The starting design was a 113-residue nanobody directed at an exosome subunit from Methanocella.

Target sequence: MIHYILFRTQSHVTEDVARVRQALANVLPPETPIEEEETKGYFDNPITILRARLEKKAARQYLDLITSKLPGSDLKELIKEVPERVTGDCDFFFKLSKQDAYLGDIRTSYAEDSIAIRARVEAYPAKKELCLKKLGEYFNGR

Starting nanobody: DVQLQASGGGSVQAGGSLRLSCVASQNISEFYVLGWYRQVPGSQRERVALIGRETIEYAGSVEGRFTISRDNAKNSIYLQMNNLKPEDSAVYYCRAGRLGAYWGQGTQVTVSS

This is the structural model for those sequences.
Amino acid sequence: MIHYILFRTQSHVTEDVARVRQALANVLPPETPIEEEETKGYFDNPITILRARLEKKAARQYLDLITSKLPGSDLKELIKEVPERVTGDCDFFFKLSKQDAYLGDIRTSYAEDSIAIRARVEAYPAKKELCLKKLGEYFNGR
Amino acid sequence: DVQLQASGGGSVQAGGSLRLSCVASQNISEFYVLGWYRQVPGSQRERVALIGRETIEYAGSVEGRFTISRDNAKNSIYLQMNNLKPEDSAVYYCRAGRLGAYWGQGTQVTVSS
Repeated sequence: MIHYILFRTQSHVTEDVARVRQALANVLPPETPIEEEETKGYFDNPITILRARLEKKAARQYLDLITSKLPGSDLKELIKEVPERVTGDCDFFFKLSKQDAYLGDIRTSYAEDSIAIRARVEAYPAKKELCLKKLGEYFNGR
Repeated sequence: DVQLQASGGGSVQAGGSLRLSCVASQNISEFYVLGWYRQVPGSQRERVALIGRETIEYAGSVEGRFTISRDNAKNSIYLQMNNLKPEDSAVYYCRAGRLGAYWGQGTQVTVSS
């Protein structure tokens, strides 16, 4: 059902990258590698981008895990928002709170400064309507 | 699933010390954010201390008096509590956070004047 999941967050110049790394690690399966890249932001501000990736089987297992771990209210809102969170290329995207993740909690977020999650939904052809149907069936009864 | 067992609570006079221990049922790795929380009846649990791989944090009310530590080989976390005050009286809970939280059963700390 899922080809892969990409995780992305960033450490701003005023943040401790170790705390941001801990936040990302807390929402990943055990021993998931985290890649870090230093770069420049919009006004040449130094930032660190932190990324992780899960493939196929691990990505599907993660989706199952996260839906079981999210608070019921967060999950309910996420499911309600599925039509707005699927792209024409069959990406399903949502965000987790960095601050809550740092504490080891799992909460959805609307903040720009978050842990971004992008799941590539497996659909042939890769059309939004088909991906929405598959996600609707997946979340049904959840 | 991680199961946690907290111990080390008791009664002590103000100015005294206690050491809390929490043992996990399985290997707790650097990926877990481990911590101590406390709760008095009628209030929400409050965070006392957290320890991650490279990070340690304390509540302002306990900083300088409490020390959190971990021993990964023993699957344990500790809270050394020095210079205890009556307002530190509470049930103390250990917590392991990763994709949500696992809680220990509480241990009572009572500090008398």

The nanobody lay across target helices and their adjoining loops. In CDR2, E54 and E57 formed salt bridges with target R21 and R19, and T55 rested against A18 and R19. In CDR3, R95 paired with target D105, R98 hydrogen-bonded to the backbone of L28 and P29, and L99 nestled among V27, L65 and I106. F31 of CDR1 leaned on target E31.

All structures and effects described here came from computation, not experiment. Each variant was built on and compared with the reference, the best design up to that point.

## T55Y+G100R

Introduced into the binder, T55Y+G100R left the predicted affinity about the same. Y55 traded target A18 and R19 for Q22, while R100 exchanged a backbone hydrogen bond with G104 for a bond to the S68 backbone. Binder E54 lost its salt bridge. Gains and losses may have cancelled, and the reference stayed.

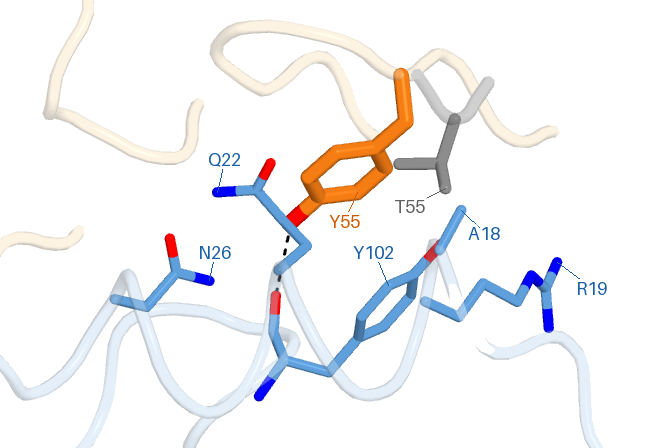
T55Y, with the old side chain in gray, the new one in orange, and target residues including A18, R19, Q22 and Y102 in blue. Only one of the repeated predictions is pictured each time, with dashes for its possible hydrogen bonds; only those that persist from model to model count as bonds in the text.

## V33A+E57I

The V33A+E57I form was predicted to perform worse than the reference and could not be placed reliably on the target. V33 had only grazed the surface, whereas E57 had paired with target R19. Isoleucine cannot form that salt bridge, a plausible cause, although the substitutions were not separated.

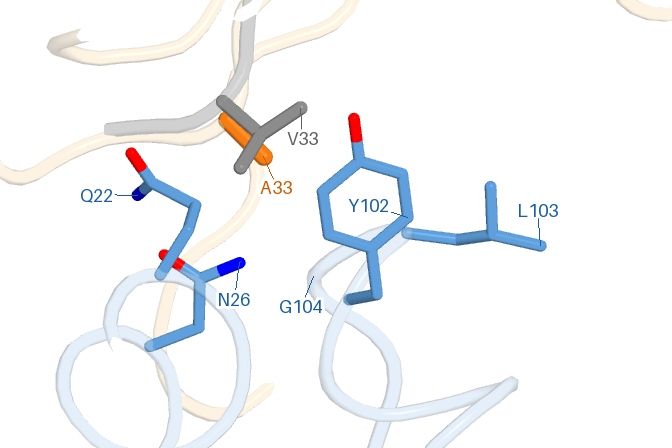
V33A near target Q22, N26, Y102 and L103.

## G97H+L99Y

Per the model, G97H+L99Y severely impaired recognition, leaving no dependable binding geometry. G97 had sat close to target N26 and G104, and L99 had occupied the hydrophobic patch of V27, L65 and I106. Either larger side chain could have crowded CDR3 out of position.

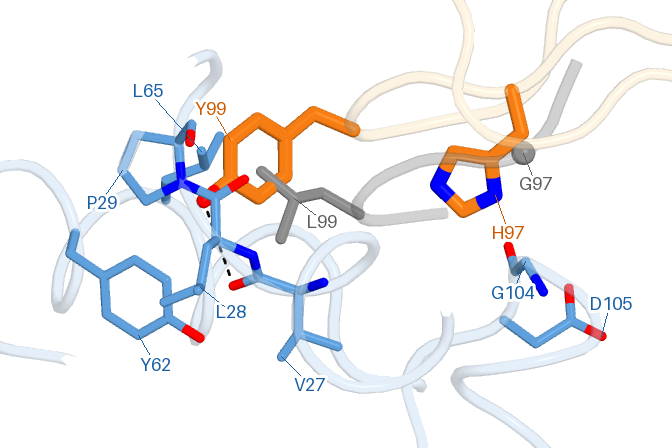
G97H+L99Y near target V27, L28, L65 and G104.

## R98Y

With R98Y, modelled binding improved. Tyrosine gave up arginine's hydrogen bond to the target P29 backbone, but kept the one to L28 and lay against N26 as well as P30. A flat ring with a hydroxyl probably suited this mix of proline surface and exposed backbone. R98Y was carried forward as the reference.

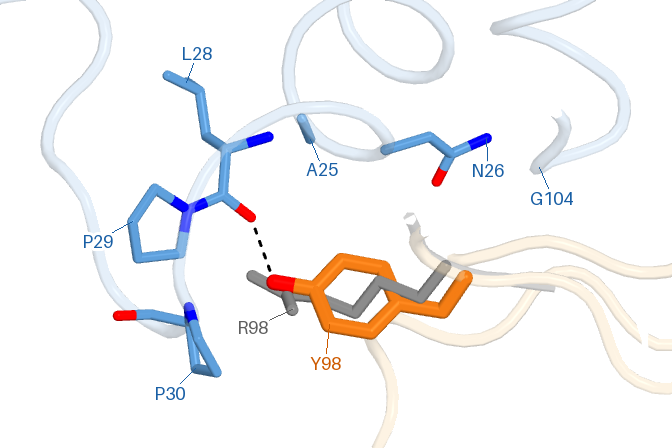
R98Y beside target N26, L28, P29 and P30.

## R53P+T55V

As a result of R53P+T55V, predicted affinity decreased. P53 still touched target Q22, but the backbone hydrogen bond was gone, and proline has no amide hydrogen to donate. V55 retained only its contact with target Y102, and binder Y98 lost its bond to L28. Proline may have distorted CDR2, though neither substitution was tested alone.

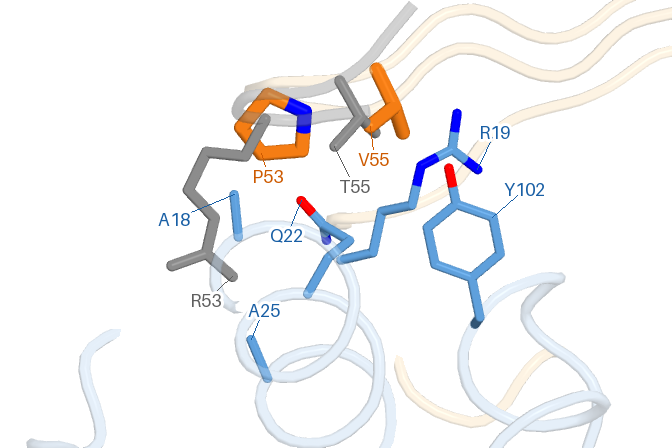
R53P+T55V near target A18, R19, Q22 and Y102.

## Y102E

Introducing Y102E into the binder badly compromised the computed affinity, and no convincing complex emerged. The binder's tyrosine had hydrogen-bonded to target K69. Glutamate might have been expected to pair with that lysine, so the contacts did not explain the result.

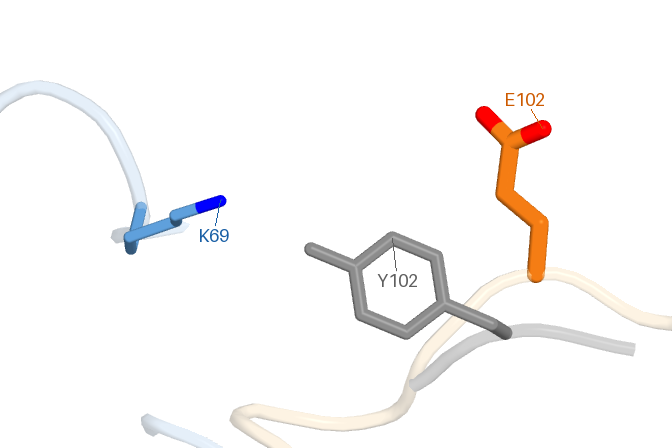
Binder Y102E, laid onto the earlier design's pose, near target K69.

## Y98D

Against the target, the Y98D form fared far worse in prediction, with its placement uncertain. Aspartate lacks the ring that had covered target N26 and P30, and cannot normally donate a hydrogen bond to a backbone carbonyl. Its charge may also have been unwelcome near target D100 and D105.

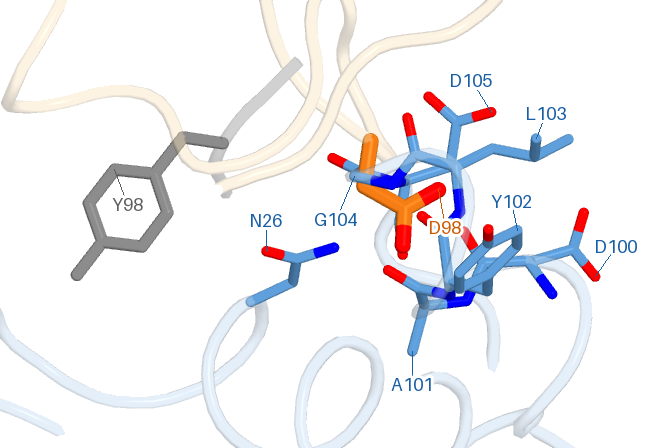
Y98D, laid onto the earlier design's pose, near target N26, D100 and D105.

## G52S

G52S probably left recognition intact, according to the model. Glycine had scarcely reached target Q22, whereas serine lay against it and formed a hydrogen bond. However, binder R53 lost its own bond to Q22, and T55 slipped off A18. The new bond seemed merely to replace an old one, and G52S was not kept.

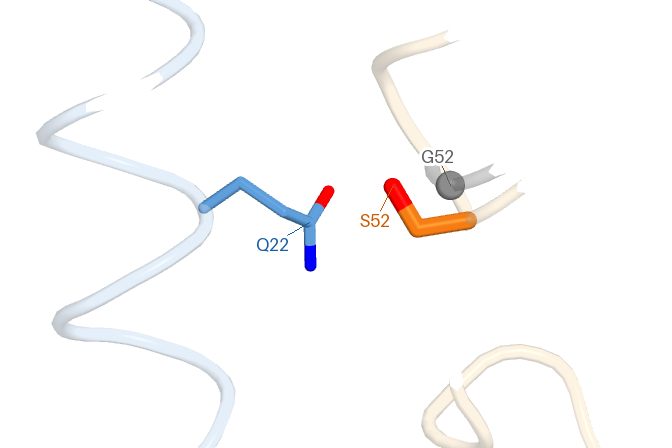
G52S beside target Q22.

## Y98W

For Y98W, computed binding worsened. Tryptophan kept the hydrogen bond to the target L28 backbone and spread over P29, P30, Y62 and L65, but left N26. Binder L99 lost a backbone bond with G104, and F31 lost touch with P30. The larger ring appeared to gain its surface at its neighbours' expense.

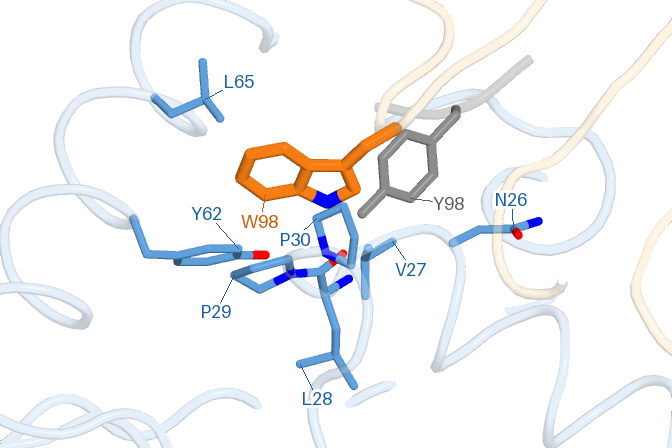
Y98W among target L28, P29, P30, Y62 and L65.

## T55I+Y98A

Following T55I+Y98A, expected affinity fell sharply, and the model found no trustworthy arrangement. Isoleucine removed the hydroxyl that had bonded to target Y102, while alanine removed both the ring against P30 and the bond to L28. Given the sensitivity of position 98, alanine was the likelier cause, though this was not isolated.

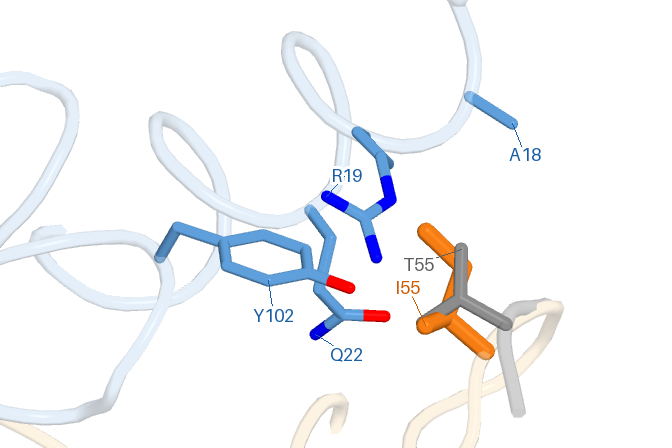
T55I near target A18, R19, Q22 and Y102.

## E57A

Placed in the binder, E57A greatly weakened the predicted affinity and left its orientation unresolved. Glutamate had formed a salt bridge with target R19 while touching and hydrogen-bonding to target Y102. Losing so much to a single substitution suggested that E57 was an anchor, and that E57I could have accounted for the earlier decline.

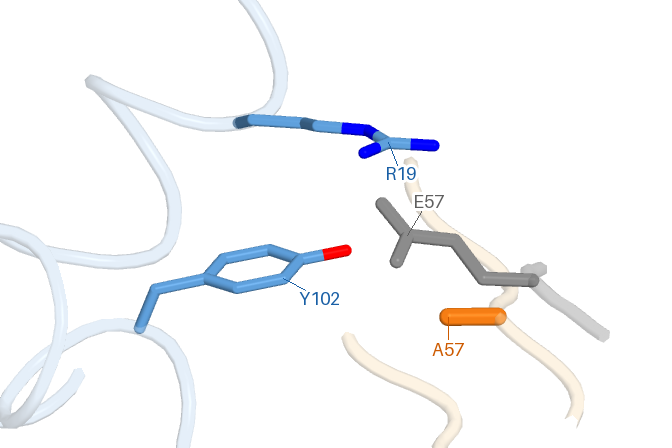
E57A near target R19 and Y102.

## T55F

The T55F form was modelled as on a par with the reference and was not adopted. Phenylalanine gave up target A18, R19 and the hydrogen bond to Y102, instead resting against Q22 and Y102, much as tyrosine had. This position evidently had room for a ring and could do without threonine's hydroxyl.

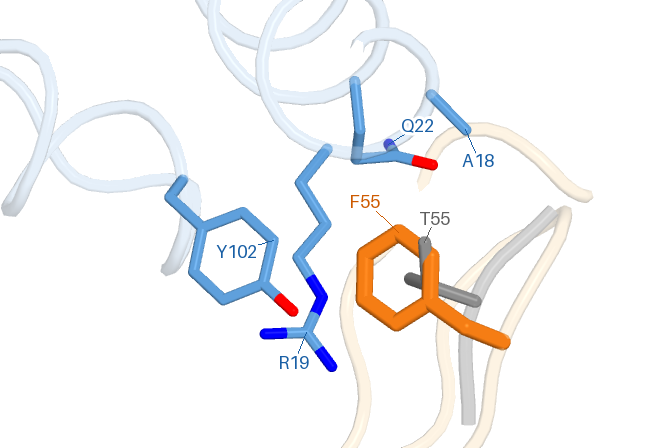
T55F among target A18, R19, Q22 and Y102.

## F31Y+T55V

By the model's account, F31Y+T55V enhanced recognition. Y31 kept phenylalanine's contacts with target P30 and E31 and added a hydrogen bond to the E31 backbone. V55, similar in shape to threonine, stayed against A18 and R19 without the bond to target Y102, and binder R53 lost its bond to Q22.

Neither substitution could be credited alone, but the result pointed toward proline as the trouble in R53P+T55V. Both joined R98Y in the new reference.

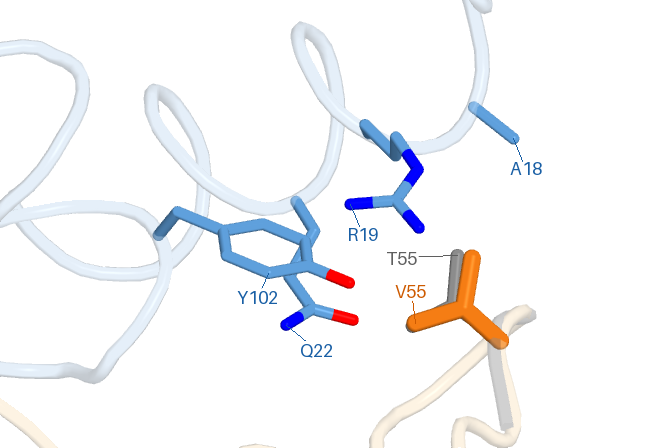
T55V beside target A18, R19, Q22 and Y102.

## Y31W+Y98M

With Y31W+Y98M, predicted binding declined. W31 spread across target A25, L28, P30, E31, T32 and I34, but M98 only brushed G104, abandoning tyrosine's contacts. Binder Y32 took over N26, L28 and P30, while L99 lost its backbone bond with G104. As with Y98W, a broader tryptophan footprint came with a loosened CDR3, although here either substitution could have been responsible.

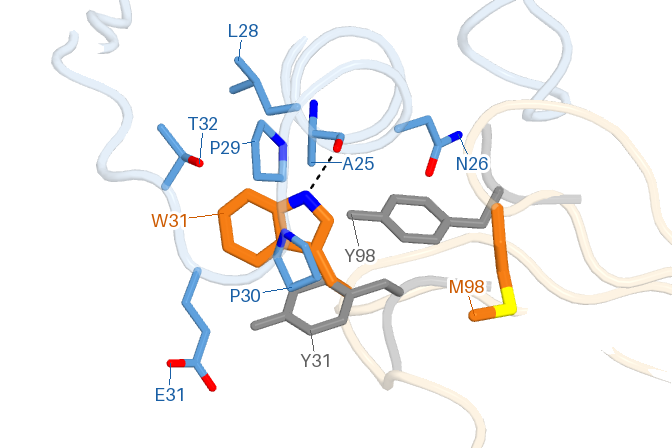
Y31W+Y98M near target A25, N26, L28, P30 and E31.

## G52D+E57I

G52D+E57I caused a steep drop in computed affinity, with no credible docking. Isoleucine again removed the salt bridge to target R19, and aspartate put a charge where glycine had skimmed Q22. In light of E57A, the missing glutamate was probably sufficient, so the effect of G52D remained unknown.

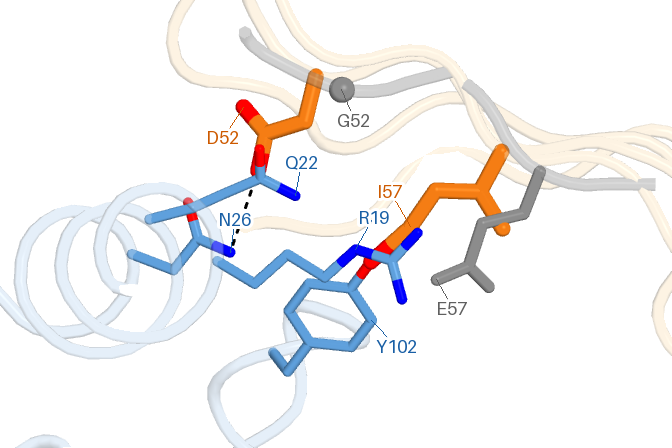
G52D+E57I near target R19, Q22, N26 and Y102.

## G97E+Y98I

Carrying G97E+Y98I, the binder was expected to do far worse than the reference, and its position was poorly defined. Glutamate added bulk and charge where glycine had lain close to target L103 and G104. Isoleucine offered neither a ring for P30 nor a side-chain hydrogen bond for L28. Either change could have unseated CDR3.

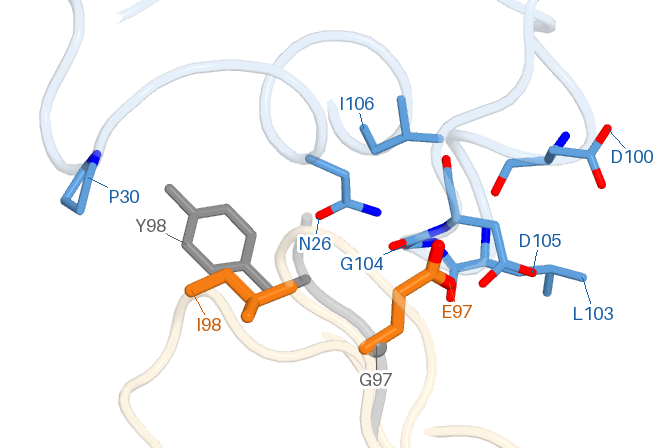
G97E+Y98I, laid onto the earlier design's pose, near target N26, P30, G104 and D105.

## Y102T

In the model, binder Y102T left recognition essentially unchanged and was not retained. Threonine made no lasting target contact, so the bond to K69 disappeared, while the backbone of binder A101 gained one to target D105. The K69 bond thus looked dispensable, suggesting that Y102E had suffered from what glutamate introduced, perhaps its charge.

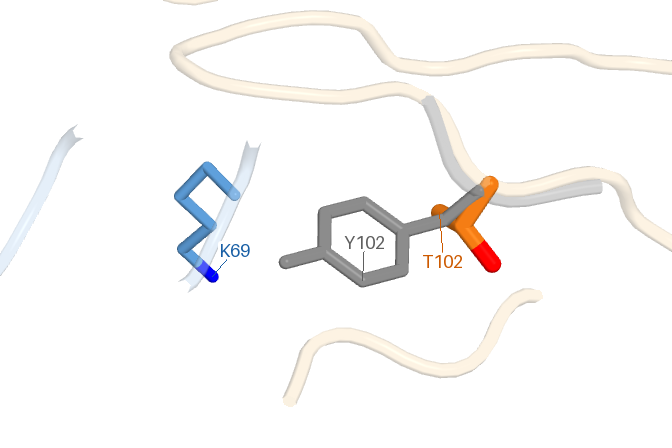
Binder Y102T near target K69.

## Y98R

On the reversion Y98R, predicted binding held. R98 hydrogen-bonded to the backbones of target N26, L28 and G104, apparently offsetting the lost ring contacts. Tyrosine's earlier advantage therefore seemed to depend on the surrounding sequence, which now included Y31 and V55. The reference kept Y98.

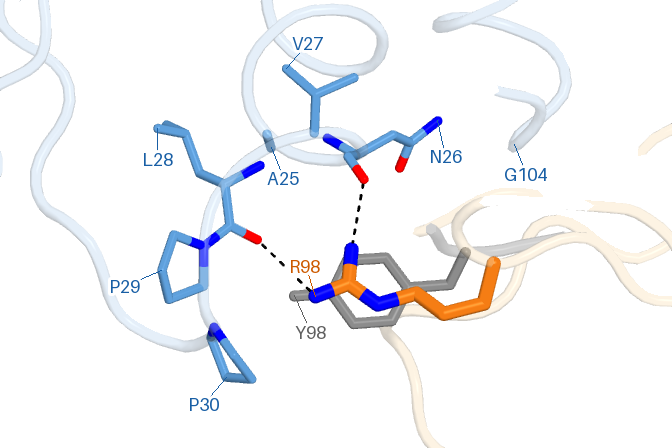
Y98R beside target N26, L28, P30 and G104.

## The resulting design

The best design was F31Y+T55V+R98Y. It was predicted to bind far better than the starting nanobody, with a confidently modelled interface.

Final sequence: DVQLQASGGGSVQAGGSLRLSCVASQNISEYYVLGWYRQVPGSQRERVALIGREVIEYAGSVEGRFTISRDNAKNSIYLQMNNLKPEDSAVYYCRAGYLGAYWGQGTQVTVSS

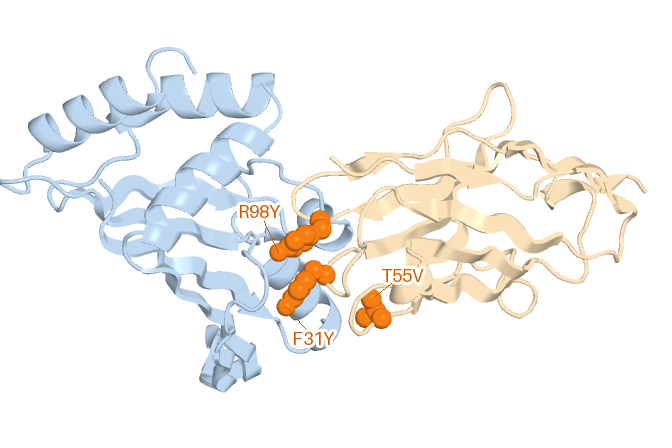
The final complex, with the target in pale blue, the binder in pale orange and the side chains changed from the start as orange spheres.

## What the target wants

The predictions favored glutamate at binder position 57, facing target R19 and Y102, and every variant without it fared worse. At 98 they favored tyrosine, with arginine comparable in the final background; both can donate a hydrogen bond to the backbone around target L28. Tryptophan kept that bond but seemed too bulky.

The best design also paired binder E54 with target R21 and R95 with D105, though neither was varied. It set L99 against target V27 and L65, with the backbones of binder L99 and G100 bonded to G104. Y31 against target P30 and E31 and V55 against A18 and R19 were favored as a pair, while position 55 also tolerated a ring, 52 a serine and 102 a threonine.

The predictions argued against acidic residues at binder 98 and 102. More tentatively, because these changes came only in combination, they disfavored aliphatic side chains at 98, enlargement of G97 or L99, and proline at 53. Extra contacts did not guarantee better predicted binding when existing ones were lost nearby.